The target is a DUF3574 domain-containing protein from an unclassified Methylobacterium.

Target sequence: MKSEIYFGSDMGAGQSVSQQAWEEFLSEVVVPRFPAGLTLLEGLGRGLRSSGPLTRTRILIVIHPSAGDAQARLSEIEADYRKRFGSAGVFHIDQPVRIQQQQ

Starting nanobody, numbered sequentially along the chain: EVQLVESGGGLVQPGGSLRLSCAASGRTISKLVMGWFRQAPGKGRELVASISWRRGRIYYPDSVEGRFTISRDNAKRMVYLQMNSLRAEDTAVYYCAAFGFSLESGGYFYWGQGTQVTVSS

Modelled complex:
């Protein structure tokens, strides 16, 4: 399973999620739940129904077994982000994947 | 490099209490979070408590909230886990951990050796 979580940075009223706040969130919430097997990307994005400017979007990518508690851990990460940053938006995609073994 | 040494594990009856200790040494870890993980037989490691070093922000999952308390002593560079109202499902190896992320330094994750906690009647 590949999970991609898109974290928006626009909190409204001219406020955005700062780099320091993002790094604190990663350290306190993300890293302890996925000590290995995570990838972080940054880009610019705009929500499906937004007509505003592109804003910084941070992306967490986790490849994990379909069985186990990875989805519950991802849900906790998303809930904490919403609690810290309000309306900054969180979008979660899951895709079945096959990992080709490297020799 | 950060070195972590746990102590305080053992055998305890259901409903009992234990206090785990973790001594941290090495480089300054001002951007690192301290935490406790546990691993039951046949399961992955799970976070049971964390505390931010600088701000002291604390987290517990629902499974232990109200029963476990993390604390720290900055003067002694110690982190503690007070475990009360222990249950059979709390049986696991408990690991102290130091972890964090910054763009300047990248990600960090350090583990202690683990200490066994066994809850049985």
């Amino acid at each position: 399973m590949k999970s991609e979580i898109y974290f928006g940075s626009d909190m409204g009223a001219g406020q955005s999620v700062s780099q320091q706040a993002w790094e604190e969130f990663l350290s306190e919430v993300v890293v302890p739940r996925f000590p290995a097997g995570l990838t972080l990307l940054e880009g610019l994005g705009r929500g499906l129904r937004s007509s505003g400017p592109l804003t910084r979007t941070r992306i967490l990518i986790v490849i994990h077994p379909s069985a186990g508690d990875a989805q519950a851990r991802l849900s906790e990460i998303e809930a904490d982000y919403r609690k810290r940053f309000g309306s900054a938006g969180v979008f979660h995609i899951d895709q079945p994947v096959r990992i080709q073994q490297q020799q | 490099e950060v070195q972590l040494v746990e102590s305080g594990g053992g055998l305890v009856q259901p409903g009992g209490s234990l206090r785990l200790s973790c001594a941290a040494s090495g480089r300054t870890i001002s951007k690192l979070v301290m935490g406790w993980f546990r691993q039951a037989p046949g399961k992955g490691r799970e976070l049971v408590a964390s505390i931010s070093w600088r701000r002291g922000r604390i987290y517990y999952p629902d499974s232990v909230e109200g029963r476990f308390t993390i604390s720290r002593d900055n003067a002694k560079r110690m982190v503690y886990l007070q475990m009360n109202s222990l249950r059979a499902e709390d049986t696991a190896v408990y690991y102290c951990a130091a972890f964090g992320f910054s763009l300047e330094s990248g990600g960090y994750f350090y583990w202690g050796q683990g200490t066994q906690v066994t809850v049985s009647s």

All structures and outcomes described here are computed, and none has been measured.

## Design 1: F99P

The binder's Phe99, in CDR3, rests against target Val31 and Pro32. Changing it to proline is predicted to be severely damaging. The model can no longer place the nanobody reliably, perhaps because proline both removes a broad hydrophobic face and constrains the backbone.

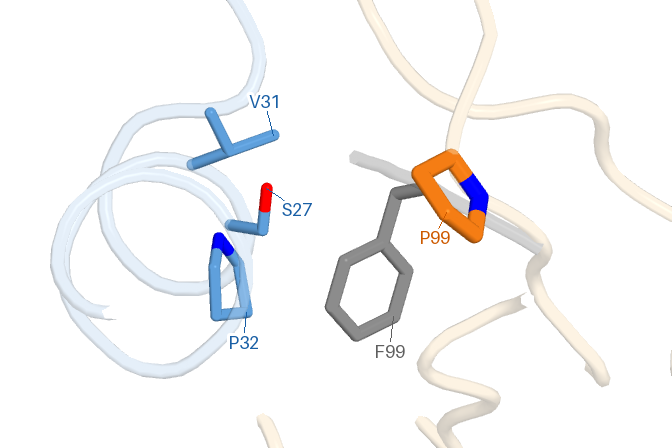
F99P overlaid on the parent's pose, with the old side chain gray, the new one orange, and target Ser27, Val31 and Pro32 blue. Each close-up shows one of several predicted models, with close polar atoms joined by dashes; the description keeps to bonds found in a majority of the models.

## Design 2: Y59Q

In CDR2, Tyr59 lies against target Arg33 and hydrogen-bonds to it and to Glu76. Glutamine is predicted to be tolerated, without gain, so the parent sequence stays. Gln59 bonds to Arg33 and the target's Glu28 backbone, which may offset losing the ring.

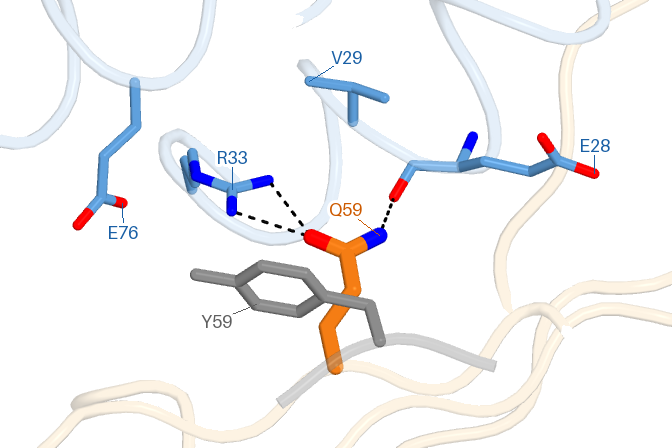
Y59Q with target Glu28, Val29, Arg33 and Glu76.

## Design 3: L103R

Leu103 in CDR3 makes a backbone hydrogen bond to target Glu23. With arginine here, the design is expected to be a stronger binder and becomes the parent sequence. Arg103 forms a salt bridge with Glu23, and its positive charge probably suits this acidic helix.

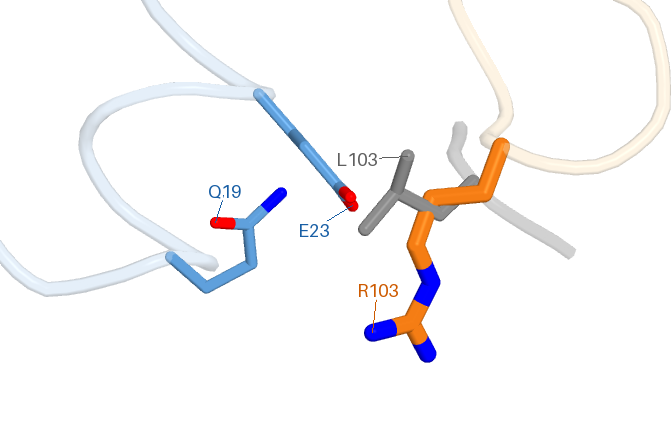
L103R with target Gln19 and Glu23.

## Design 4: V33P

Val33 in CDR1 sits against target Ser27 and Glu28. Proline is strongly disfavored by the calculation, and no dependable complex emerges. Lacking an amide hydrogen, it may disturb the strand leading out of CDR1.

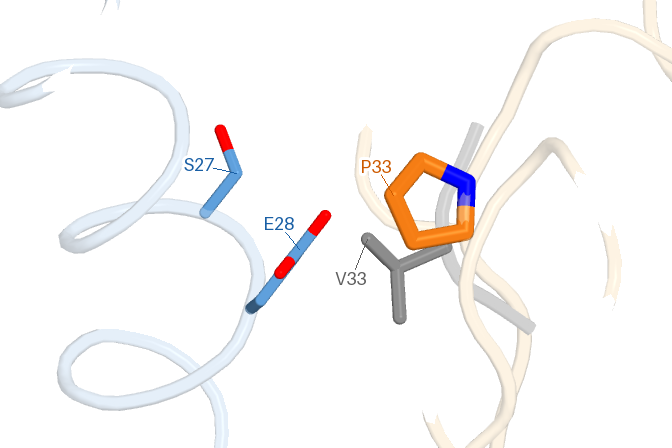
V33P overlaid on the parent's pose, with target Ser27 and Glu28.

## Design 5: V33D

The same valine, beside target Ser27 and Glu28, now becomes aspartate. This is predicted to be advantageous and is carried forward. Asp33 hydrogen-bonds to Ser27, which loses its backbone bond with binder Phe101, while binder Arg57 gains a salt bridge to target Glu24. The new interactions may outweigh the repulsion between Asp33 and nearby Glu28.

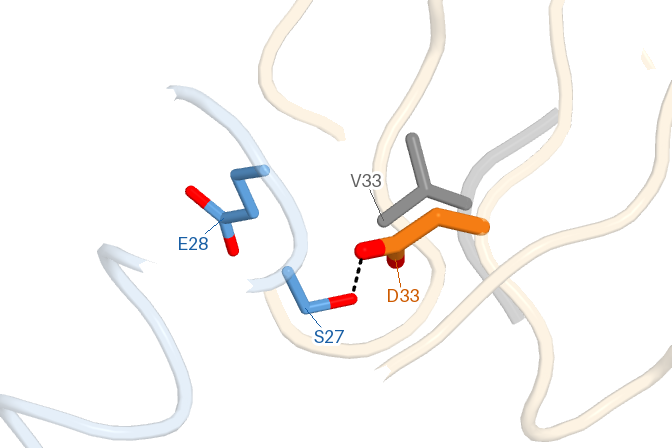
V33D with target Ser27 and Glu28.

## Design 6: L32Y

Leu32 in CDR1 has no persistent contact with the target. Tyrosine is predicted to be neutral and is not adopted. It makes no lasting contact either, and binder Arg57 leaves target Arg84 at no apparent cost.

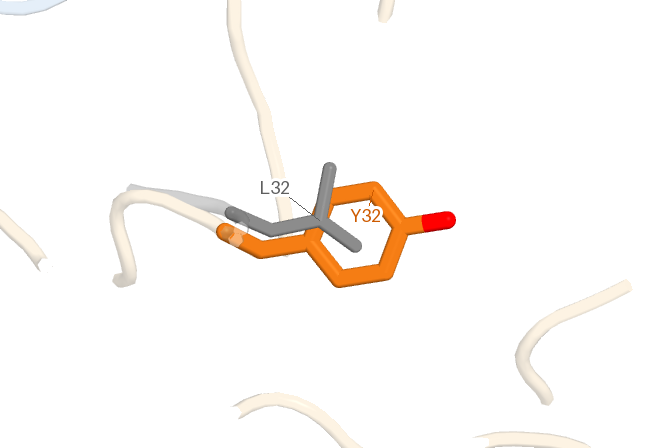
L32Y, with no target residue close enough to draw.

## Design 7: I58T and G107V

Ile58 in CDR2 stays clear of the target, while Gly107 in CDR3 only grazes target Val31. The threonine and valine pair is favored by the calculation, giving a new parent sequence.

Thr58 remains off the interface, but Val107 packs against Val31, and framework Phe37 reaches target Pro35. Binder Arg54 now lies against target Glu24 in a salt bridge, while Arg57 lets go of target Glu24, Glu28 and Arg84. Fuller hydrophobic packing is a plausible explanation, though neither mutation is tested alone.

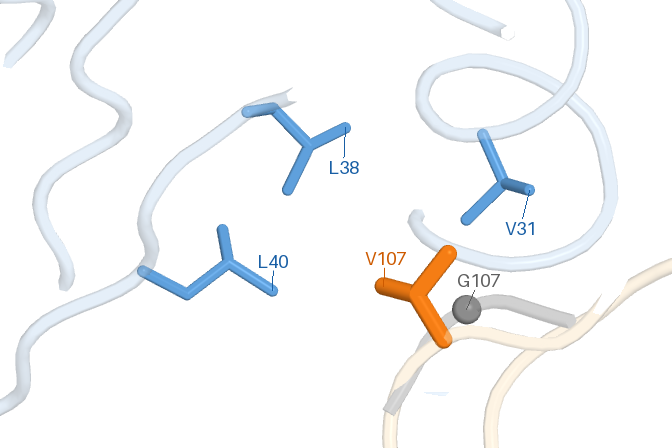
G107V with target Val31, Leu38 and Leu40.

## Design 8: R54Q and Y59K

Glutamine replaces CDR2's Arg54, which pairs with target Glu24, and lysine replaces Tyr59, which contacts target Arg33 and Glu76. Together they are expected to hurt and are discarded. Gln54 hardly reaches Glu24, Lys59 bridges to target Asp80, and binder Arg57 regains target Glu28. These new ion pairs apparently do not repay the losses, but either mutation could be responsible.

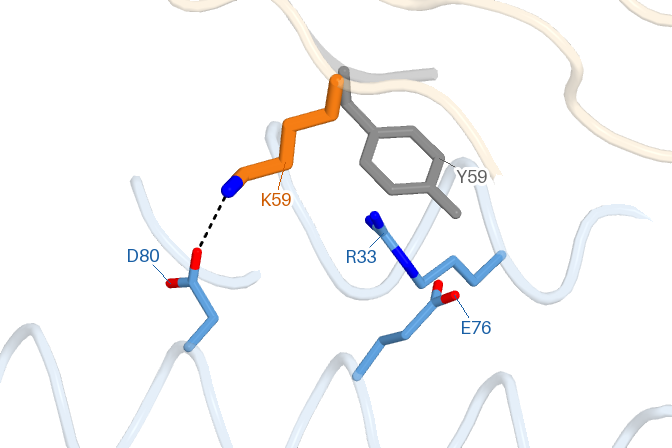
Y59K with target Arg33, Glu76 and Asp80.

## Design 9: G100L

Gly100 in CDR3 just brushes target Ser27 and Val31. Leucine makes the design far less likely to bind, by the model, which finds no convincing docked position. The loop may pass too close to the target helix to fit a bulky side chain.

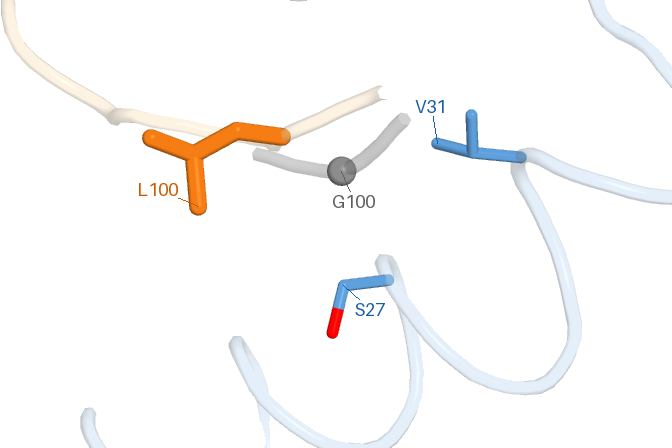
G100L with target Ser27 and Val31.

## Design 10: F101Q

The ring of CDR3's Phe101 nestles against target Glu23, Leu26 and Leu40. Glutamine is predicted to be highly damaging, leaving the binding mode uncertain. A polar amide is probably a poor substitute against the two leucines.

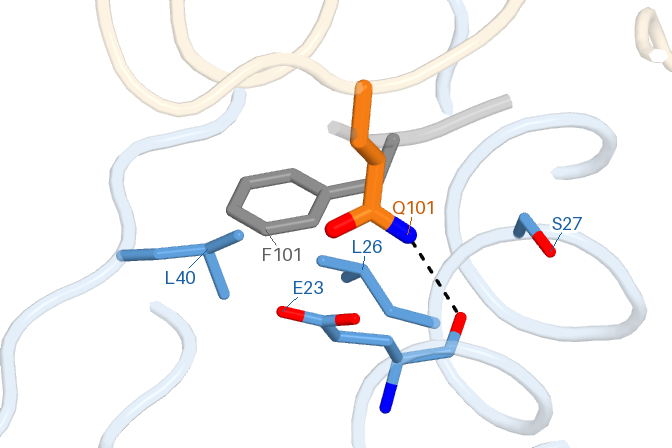
F101Q with target Glu23, Leu26, Ser27 and Leu40.

## Design 11: T58K

Thr58 in CDR2 does not engage the target. Lysine is expected neither to help nor to hurt, and threonine stays. Lys58 also finds no partner, suggesting that this side chain contributes little directly.

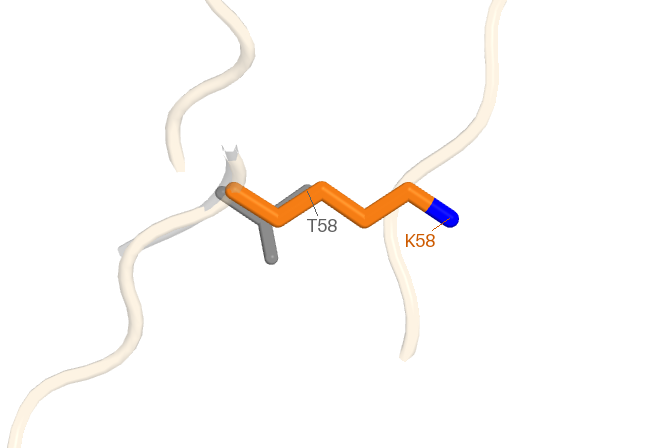
T58K, with no target residue near enough to show.

## Design 12: Y59F

Tyr59 leans on target Arg33 and Glu76 and hydrogen-bonds to the latter. Swapping it for phenylalanine is predicted to be tolerated, leaving the parent sequence unchanged. Phe59 keeps the packing without the hydrogen bond, so the hydroxyl seems dispensable.

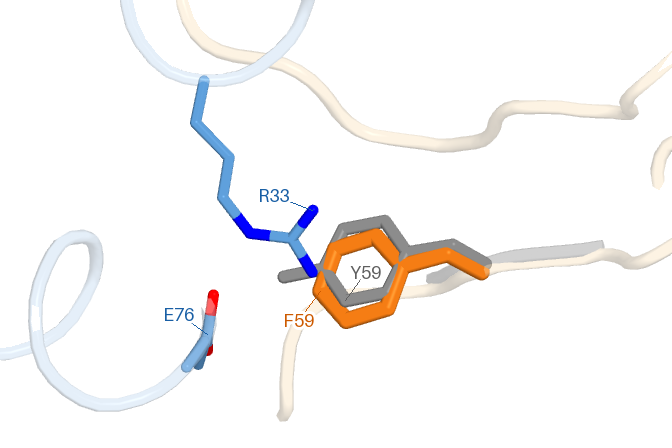
Y59F with target Arg33 and Glu76.

## Design 13: G100P

Gly100, lightly touching target Ser27 and Val31, next becomes proline. The calculation heavily disfavors this and yields no trustworthy pose. Taken with the leucine result, this suggests a need for glycine's small size or backbone freedom.

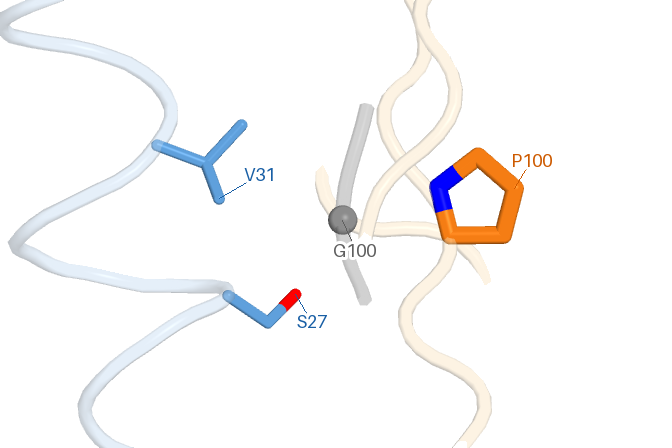
G100P overlaid on the parent's pose, with target Ser27 and Val31.

## Design 14: R57K

By now, Arg57 in CDR2 has no stable target partner. The lysine version is about equally likely to bind, by the model, and is not retained. Lys57 merely skims target Asp80, consistent with a peripheral role. Meanwhile, target Ser27 trades its hydrogen bond with binder Asp33 for a backbone bond with Phe101.

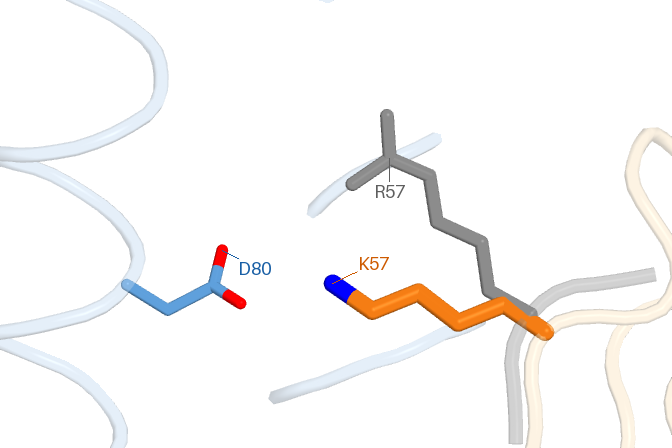
R57K with target Asp80.

## Design 15: S52Y and R103D

Tyrosine replaces CDR2's Ser52, which sits against target Glu28, and aspartate replaces Arg103, now only in faint contact with target Glu23. The result is expected to be a much weaker binder, with no well-defined complex. Tyr52 may crowd the helix and Asp103 may repel Glu23, but their effects cannot be separated.

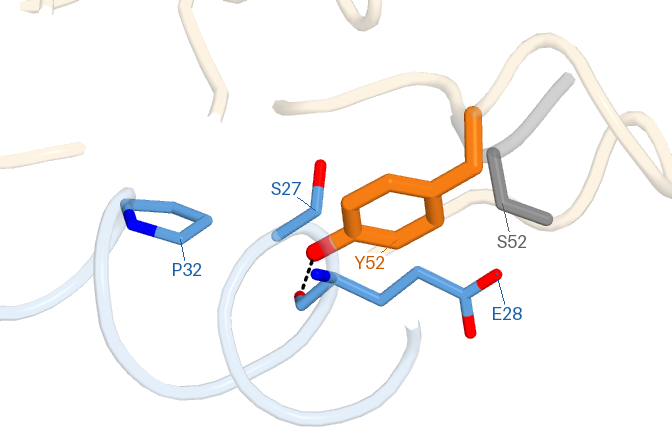
S52Y with target Ser27, Glu28 and Pro32.

## Design 16: Y59N and F101I

Tyr59, against target Arg33 and Glu76, becomes asparagine, and Phe101, against target Glu23, Leu26 and Leu40, becomes isoleucine. The combination is disfavored by the calculation and dropped.

Asn59 hydrogen-bonds to Arg33 but loses Glu76. Ile101 touches target Leu26, Ser27 and Val31, no longer reaching Glu23 or Leu40. Either shorter side chain could explain the decline, which comes despite new packing by binder Leu47, Ser50 and Arg55.

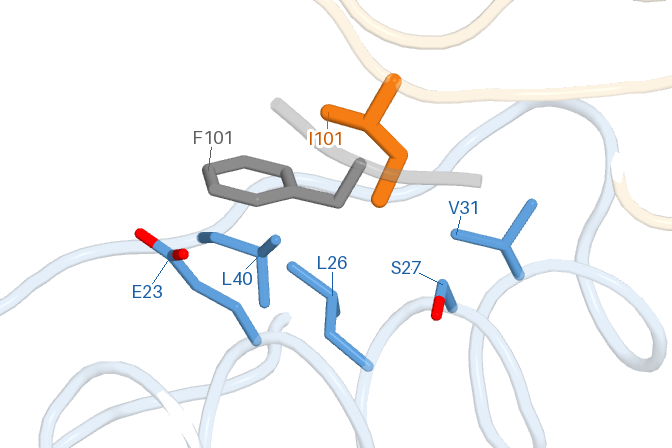
F101I with target Glu23, Leu26, Ser27, Val31 and Leu40.

## Design 17: Y59D

Tyr59, still against target Arg33 and Glu76, is changed to aspartate. This is expected to hurt and is not kept. Asp59 forms a salt bridge with Arg33 but sits near target Asp80. Since neutral glutamine was tolerated in an earlier parent, charge repulsion or shorter reach seems a likelier cause than losing the ring alone.

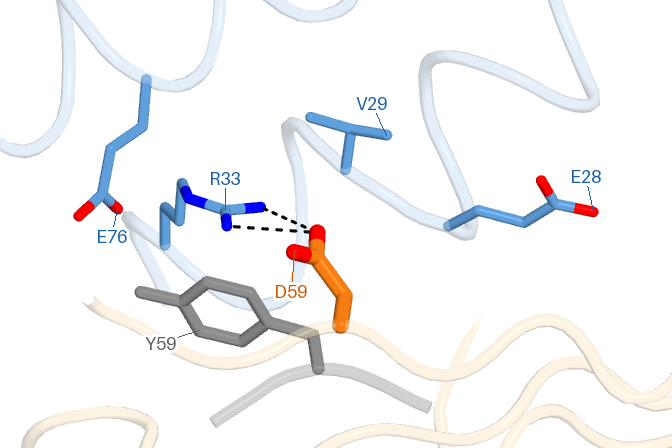
Y59D with target Glu28, Val29, Arg33 and Glu76.

## The final design

The best sequence is design 7, which carries V33D, I58T, L103R and G107V. It has a confidently modelled interface and is expected to be a much stronger binder than the starting nanobody.

Final sequence: EVQLVESGGGLVQPGGSLRLSCAASGRTISKLDMGWFRQAPGKGRELVASISWRRGRTYYPDSVEGRFTISRDNAKRMVYLQMNSLRAEDTAVYYCAAFGFSRESGVYFYWGQGTQVTVSS

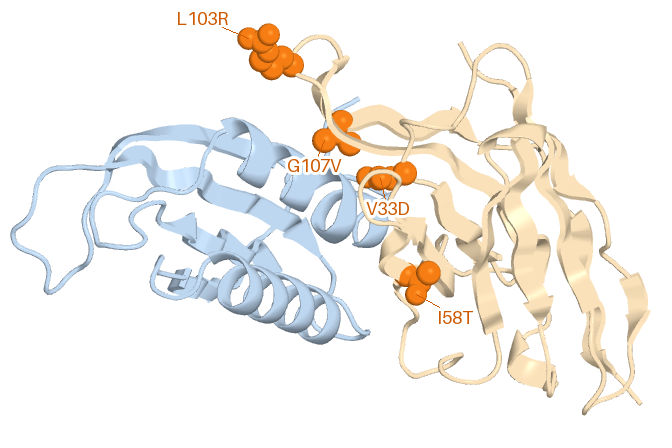
The final complex, with the target pale blue, the binder pale orange and the mutated side chains as orange spheres.

## What this target wants

The predictions favor hydrophobic cover over the target's Leu26, Val31, Pro32, Pro35 and Leu40. Binder Phe99 and Phe101 appear central, supported by Val107, Phe109 and framework Phe37, Leu47 and Trp111. Between the two central phenylalanines, position 100 is best left as glycine.

Along the target's acidic helix, the calculation favors arginines at binder positions 54 and 55, facing Glu24, and at 103, near Glu23, although that last salt bridge does not persist. Aspartate suits position 33, beside target Ser27. Position 59, facing target Arg33 and Glu76, accepts an aromatic ring or glutamine, while positions 32, 57 and 58 tolerate the changes tried.

The predictions argue against proline at 33, 99 or 100, leucine at 100, glutamine at 101 and aspartate at 59. Bulk at 52 and negative charge at 103 are also suspect, though only tested together.